# Side-chain replacements in a minibinder against an HTH LytTR-type domain

An arginine on a loop marked out the binding site on the target, an HTH LytTR-type domain-containing protein from Bacteroidota. The site also took in the strand leading up to that arginine and one face of a nearby helix. Every structure and change in binding described here came from prediction, and none from measurement.

Target sequence: MNTIQLVGHPEPVLINSIVWLEGEANYTRVHYLAGPFAIVTQPLHWFEQNIDFIRVHRSAIINPMYVQEFGQKRGRSGWIRLINGKVIPVSRTRLEQTETRLVQVNSHLQLDNNL

Starting sequence of the 71-residue minibinder: SIRRIIRRYRRELERAIAAGDADAARSVYERFRPFARQAGEPGSPEEELAEEVAREFFRMLINFQHRLAAQ

Modelled complex:
């Protein structure tokens, strides 16, 4: 799926233009590769069900395509650095799933074949 | 020693990447992570080294995966 329809947008948004999604109360800030963020009324849990991104924190969903670095320490929360330099916390309970999802090669984020 | 084990994993990861074998590269990283999570006492030089290496291996794997996707 290449695009997603956001509330209040006249046209579908390219999924790969989105770097990460920030939860703020009942709103979501959509952070793009370029330009200012948009504010939409779709909550993070809606995005969880409609985009194959990774919920890393109760207030953050990241596009795994744009992850540069992943760090963790024993018994602590972790962190992700995105290509725009932003450091996003990864909740302790989400660390294992996040790592697994980040390193898999069979997701929608990789084009291994031309078929 | 921890450094010898790390060298073995690094060679294995490098070989998988050189072979273009995405599944092998991912498997090397996934086997390394449990070892790194248990390396040394909390706060020890061994823990710091293992964490640094894990970050390096993650970057190597991700960069490799991105190169494959661009083909």
């Amino acid at each position: 799926m290449n695009t997603i329809q956001l509330v209040g947008h006249p046209e579908p948004v390219l999924i790969n233009s989105i770097v990460w999604l920030e939860g703020e109360a009942n709103y979501t800030r959509v952070h793009y590769l370029a330009g200012p963020f948009a504010i939409v009324t779709q909550p993070l849990h809606w995005f969880e069900q409609n985009i194959d991104f990774i919920r890393v924190h109760r207030s953050a969903i990241i596009n795994p395509m744009y992850v540069q670095e992943f760090g963790q320490k024993r018994g602590r929360s972790g962190w992700i650095r995105l290509i725009n330099g932003k450091v996003i916390p990864v909740s302790r309970t989400r660390l294992e799933q996040t790592e697994t999802r980040l390193v898999q090669v069979n997701s929608h984020l990789q084009l291994d074949n031309n078929l | 020693s921890i450094r010898r084990i790390i060298r073995r994993y690094r060679r294995e990861l490098e070989r998988a990447i050189a072979a273009g074998d995405a599944d092998a590269a991912r498997s090397v990283y996934e086997r390394f992570r449990p070892f790194a999570r248990q390396a040394g006492e909390p706060g020890s030089p061994e823990e710091e080294l293992a964490e640094e290496v894990a970050r390096e291996f993650f970057r190597m794997l991700i960069n490799f995966q991105h190169r494959l996707a661009a083909q």

Each design was made from the running best, initially the starting binder, and compared with it. Replacements were always in the binder and were carried forward only when they improved the prediction.

## Helix 3 and the target strand

Ile62→Leu made the binder less likely to bind, by the model. Ile62, on helix 3, had only grazed target Val67 and Leu102, yet the leucine version could not be placed reliably on the target. The two side chains are isomers, so the position of the branch may have mattered beside this hydrophobic patch.

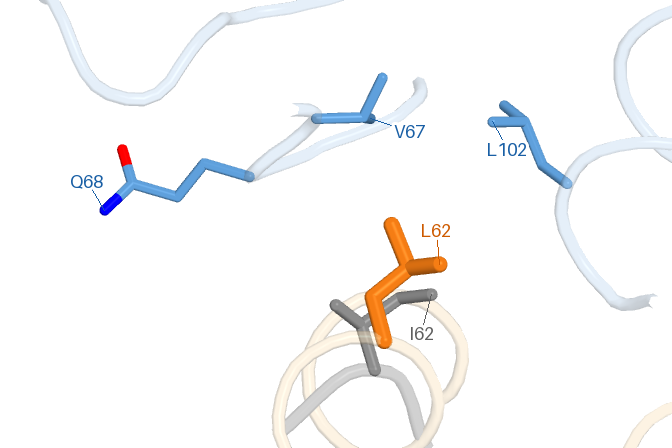
Ile62→Leu, with the old side chain in gray, the new one in orange and target Val67, Gln68 and Leu102 in blue. Dashes in these pictures mark polar contacts in a single prediction; a bond that most other predictions lack is treated as absent in the text.

Glu48→Asp left the predicted chance of binding about the same. The shorter acid on helix 3 preserved the salt bridge to target Lys73, suggesting that either length could reach it. Elsewhere, binder Glu30 lost contact with target Val103.

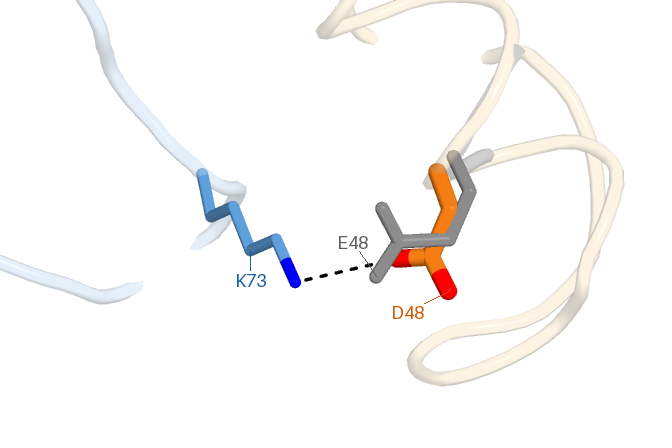
Glu48→Asp beside target Lys73.

With Phe58→Trp, the model judged binding far less likely. Phe58, on helix 3, had nestled among target Val67, Glu69, Phe70, Leu102 and Val103, where strand met helix. The tryptophan design had no dependable placement, perhaps because the indole was too large for that space.

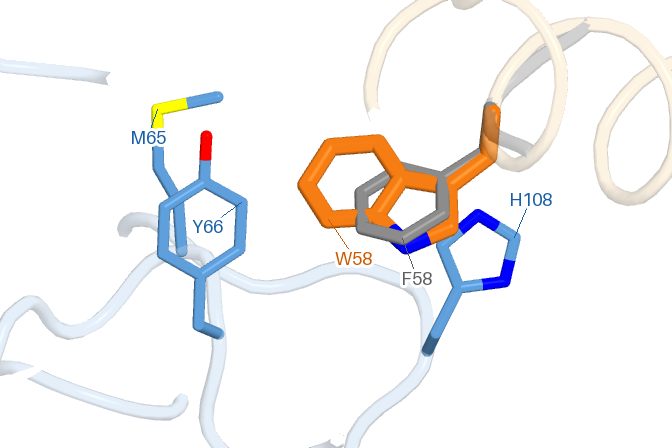
Phe58→Trp, with the old binder laid onto the new pose, near target Met65, Tyr66 and His108.

Combining Glu41→Gln with Glu48→Asp gave a design about as likely to bind as the running best, by the model. Binder loop residue 41 only brushed target Arg74 as either acid or amide, and Asp48 again paired with target Lys73. A new hydrogen bond from the backbone of binder Gln38 to target Arg74 brought no evident benefit.

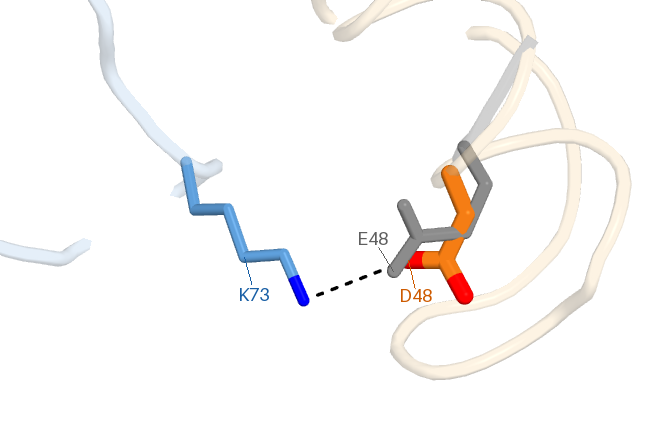
Glu48→Asp in the combined design, with target Lys73.

Glu51→Gln lowered the modelled likelihood of binding. Glu51, on helix 3, had rested against target Lys73, and with glutamine the binder's position became uncertain. The amide has nearly the same shape, which suggested that negative charge was useful near target Lys73 and Arg74.

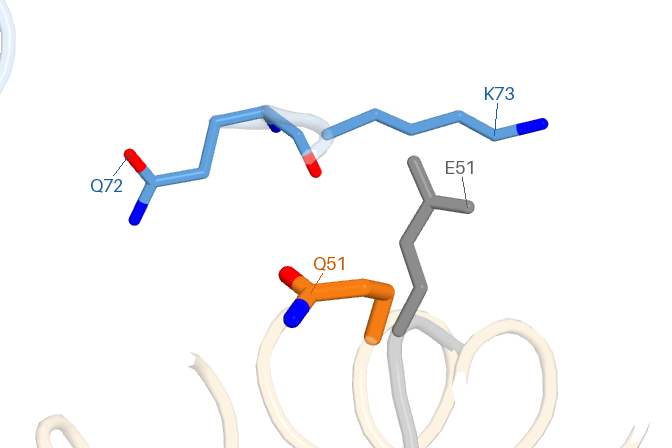
Glu51→Gln with target Gln72 and Lys73.

## Helices 2 and 3 across the site

Glu30→Ile and Gln38→Tyr, both on helix 2, together made little difference to the predicted chance of binding. Ile30 met target Val103 as the glutamate had, while Tyr38 lay more fully against target Arg74, joined by binder Arg37. These gains may have been offset, since binder Glu47 lost its salt bridge to target Arg74 and binder Glu51 its contact with target Lys73.

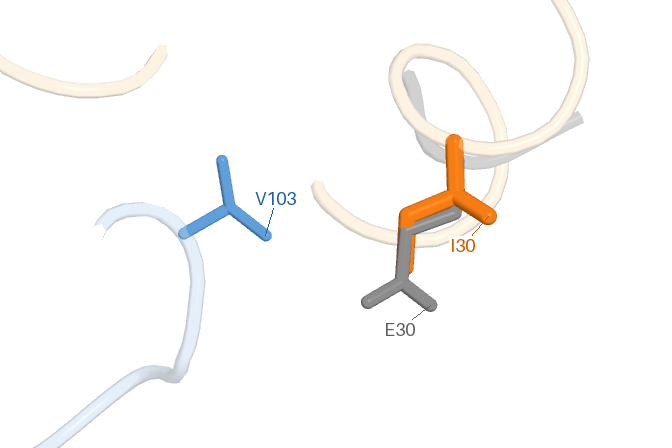
Glu30→Ile beside target Val103.

The Glu51→Lys design was far less likely to bind, by the model. No reliable complex emerged once a positive side chain replaced the acid beside target Lys73. Together with the glutamine result, this fitted an electrostatic explanation: removing the charge hurt, and reversing it hurt more.

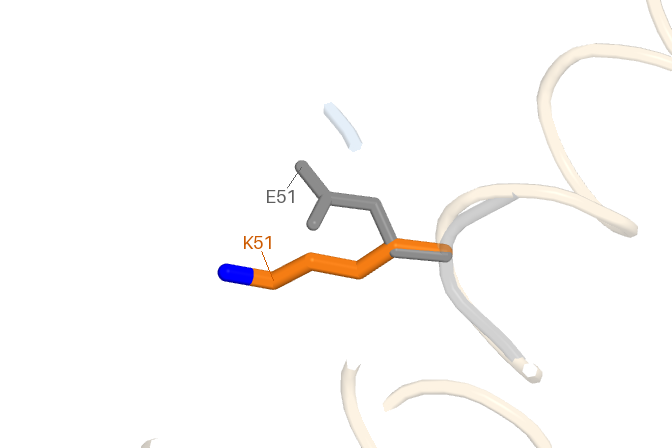
Glu51→Lys, with the old binder laid onto the new pose.

Arg55→Gly sharply reduced the predicted likelihood of binding. From helix 3, Arg55 had stretched across target Glu69, Gly71 and Trp79 and formed a salt bridge with Glu69. The glycine design found no settled position, plausibly because it lacked both the charge and the contact surface, although glycine also tends to destabilize helices.

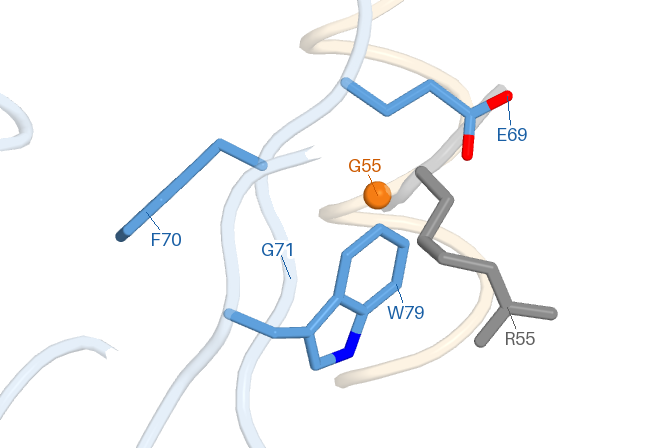
Arg55→Gly with target Glu69, Phe70, Gly71 and Trp79.

## The target loops at either end of the strand

His66→Arg made binding more likely, by the model, and this design became the running best. Near the end of helix 3, histidine had hydrogen-bonded to the backbone of target Met65, whereas arginine reached the backbones of Pro64, Met65 and Val67. Its length and its guanidinium group, a versatile hydrogen-bond donor, probably suited the carbonyls there. The backbone of binder Gln38 also gained a hydrogen bond to target Arg74, while binder Glu30 drew away from target Val103.

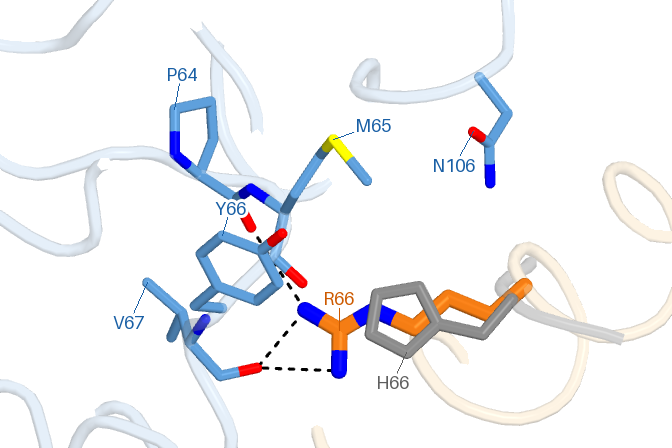
His66→Arg with target Pro64, Met65, Tyr66, Val67 and Asn106.

After Glu47→Asp, binding was predicted to be about as likely as before. The shorter helix 3 side chain still formed the salt bridge to target Arg74. The links from binder Gln38 to target Arg74 and from binder Glu51 to target Lys73 disappeared at no clear cost.

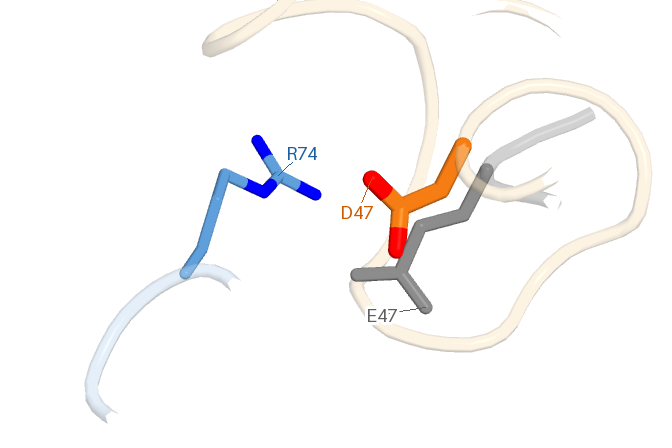
Glu47→Asp beside target Arg74.

## The target's acidic residues and helix face

Ala39→Asp with Arg55→Asn produced a design far less likely to bind, by the model, and its placement was unreliable. Binder Ala39, in the loop, had made only glancing contact with target Arg74. Asparagine is too short and lacks the charge to reproduce the contacts of Arg55 with target Glu69 and Trp79. The earlier glycine result made position 55 the likelier cause, but the replacements were not separated.

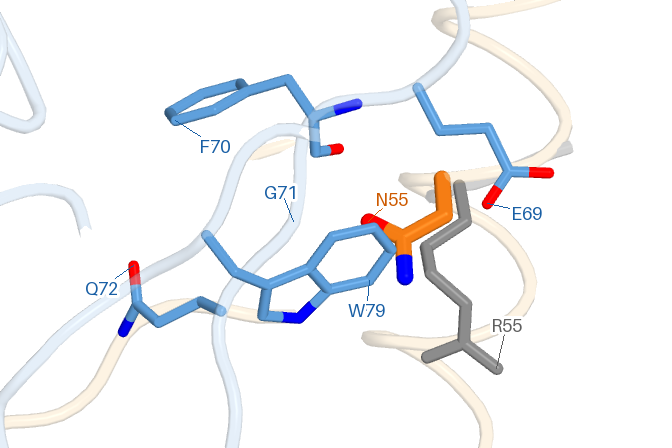
Arg55→Asn with target Glu69, Phe70, Gly71, Gln72 and Trp79.

For Arg33→Phe together with Arg59→Leu, the modelled chance of binding fell steeply. Arg33 on helix 2 had formed a salt bridge with target Glu99, and Arg59 on helix 3 another with target Glu69. Neither hydrophobic replacement could pair with an acid, and no trustworthy complex was found. Either loss, or both, could have been responsible.

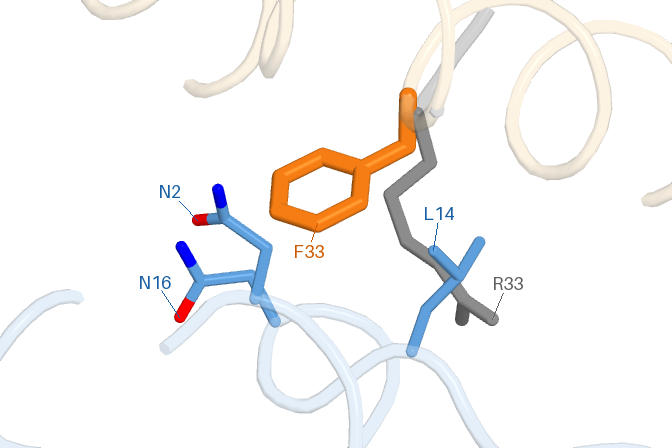
Arg33→Phe, with the old binder laid onto the new pose, near target Asn2, Leu14 and Asn16.

Glu30→Trp with Gln65→Leu gave a binder more likely to bind, by the model, and both joined Arg66 in the running best. Where Glu30 had only skimmed target Val103, the indole covered Glu99, Thr100 and Val103. On helix 3, Leu65 traded glutamine's hydrogen bond to the target Val103 backbone and its contact with Asn106 for nonpolar contact with Val103. Binder Arg26 gained a hydrogen bond to that backbone, and binder Pro42 left target Arg74. Better burial of the target helix may explain the gain, though neither replacement was tested alone.

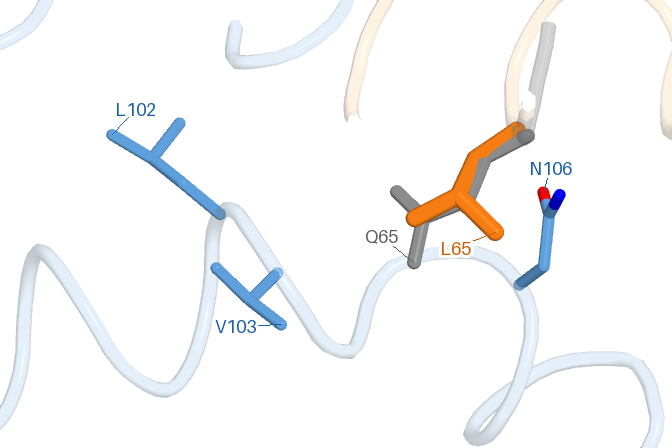
Gln65→Leu with target Leu102, Val103 and Asn106.

By the model, Arg59→Tyr left the binder far less likely to bind. The salt bridge to target Glu69 vanished, and the tyrosine made only marginal contact with target Gln68. This single replacement pointed to a need for positive charge at position 59, consistent with the earlier design containing Leu59.

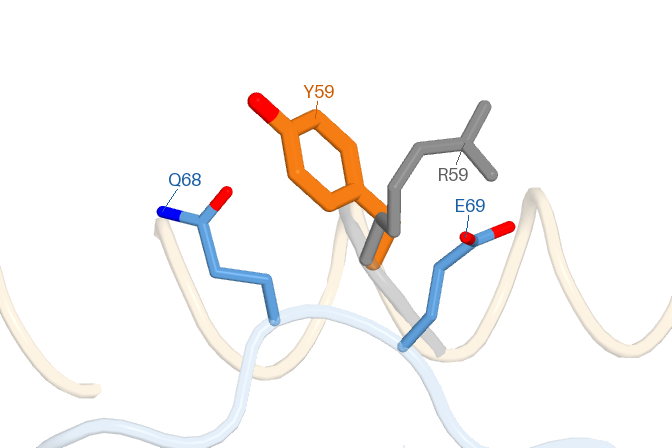
Arg59→Tyr with target Gln68 and Glu69.

## The rim and centre of the interface

Arg37→Lys had no appreciable effect on how likely the model found binding. This helix 2 residue hydrogen-bonded to target Arg74 through its own backbone, and lysine kept both that bond and the charge.

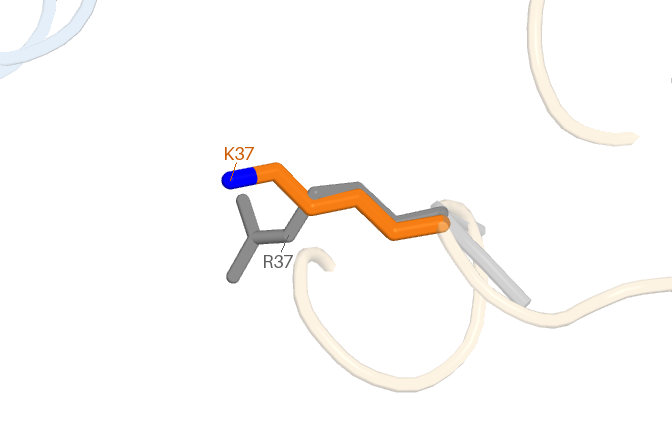
Close-up of Arg37→Lys in the binder.

Binding became far less likely in the model with Phe58→Val, and the binder had no well-defined position. Valine was presumably too small to span the space between target Val67, Phe70 and Leu102, and it is also less favorable in a helix. Since tryptophan had fared badly too, this spot appeared to select for size and shape beyond simple hydrophobicity.

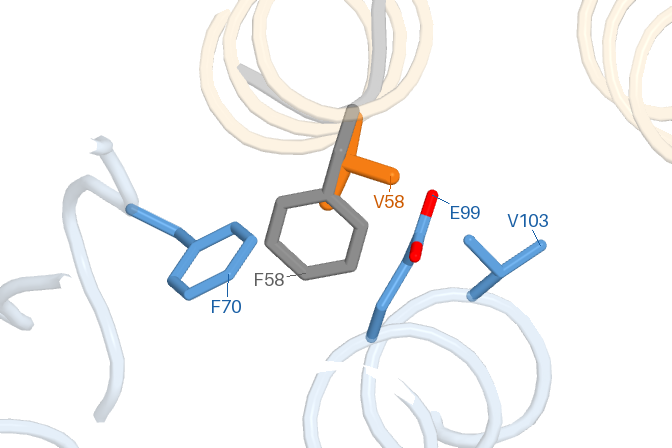
Phe58→Val, with the old binder laid onto the new pose, near target Phe70, Glu99 and Val103.

Pro34→Ala raised the predicted likelihood of binding and was carried into the running best. Neither residue made lasting contact with the target, so local contacts did not explain the result. Proline interrupts helical hydrogen bonding, and alanine may have regularized helix 2 and adjusted how the binder sat. New contacts did appear farther away, between binder Leu65 and target Asn106 and between binder Ala69 and target Leu109.

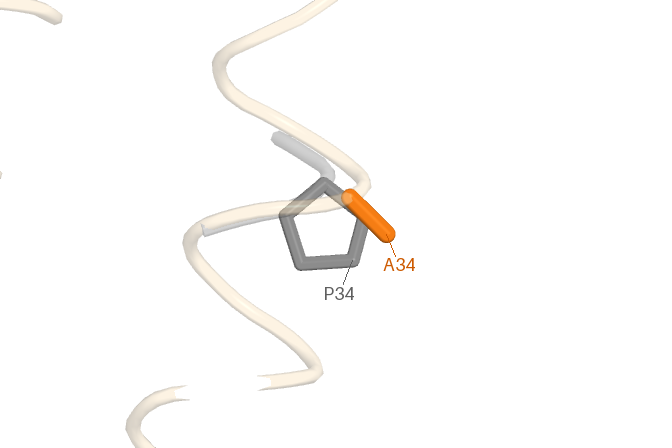
Close-up of Pro34→Ala in the binder.

The model rated the Ala39→Val design about equally likely to bind. The loop's hydrogen bond to target Arg74 came from the backbone and survived the larger side chain. Binder Leu65 gained contact with target Val103, while binder Ala69 lost contact with target Leu109.

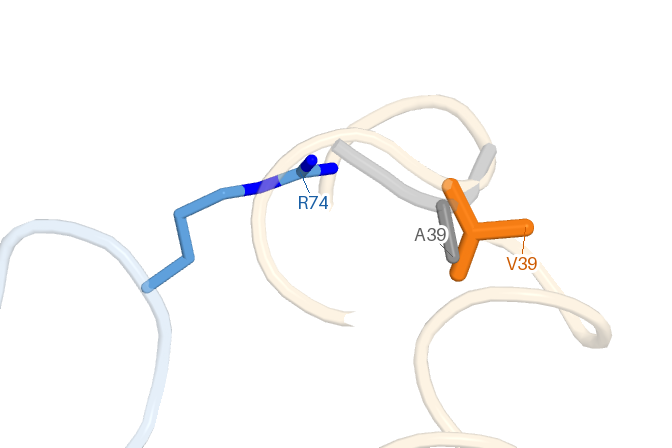
Ala39→Val beside target Arg74.

With Arg66→Lys, the computed chance of binding was essentially unchanged, and arginine stayed. Lysine kept the hydrogen bonds to the backbones of target Met65 and Val67 but missed Pro64, suggesting that either long, positively charged donor could serve.

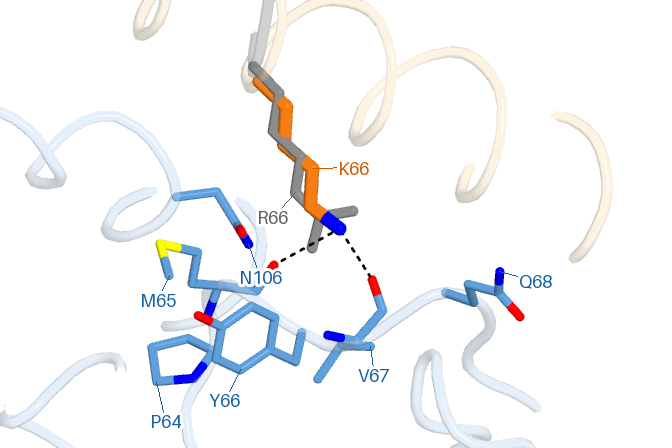
Arg66→Lys with target Pro64, Met65, Tyr66, Val67, Gln68 and Asn106.

## The whole interface

The best design overall carried Glu30→Trp, Pro34→Ala, Gln65→Leu and His66→Arg. It was far more likely to bind than the starting binder, by the model, and its interface was predicted with confidence.

Final sequence: SIRRIIRRYRRELERAIAAGDADAARSVYWRFRAFARQAGEPGSPEEELAEEVAREFFRMLINFLRRLAAQ

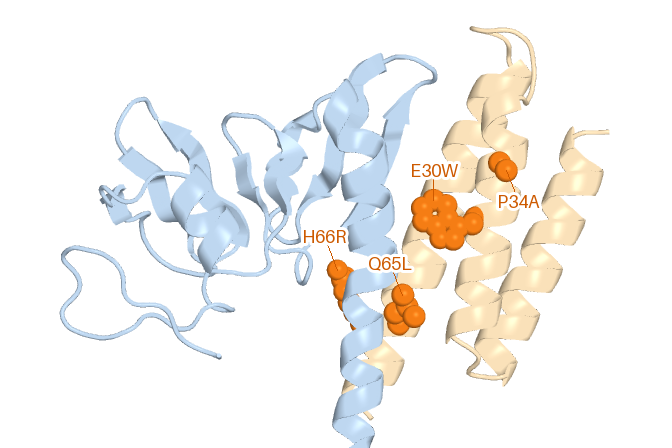
The final complex, with the target in pale blue, the binder in pale orange and side chains that differ from the start as orange spheres.

The predictions favored a binder centred on Phe58, fitted between the target's strand and helix, with complementary charges around it. These were Arg55 and Arg59 facing target Glu69, and Glu51 beside target Lys73. Either acid served at binder positions 47 and 48, opposite target Arg74 and Lys73. Binder Arg33 paired with target Glu99, although its contribution was never isolated.

At the edges, the predictions favored arginine or lysine at position 66 for the target backbone around Met65, Trp30 and Leu65 together against the target helix, and alanine over proline at position 34. Positions 37 and 39, which bonded through their backbones, tolerated conservative replacements. The changes to avoid, by the model, were a larger or smaller side chain at 58, loss of the arginine at 55 or 59, a neutral or positive residue at 51, and leucine in place of Ile62.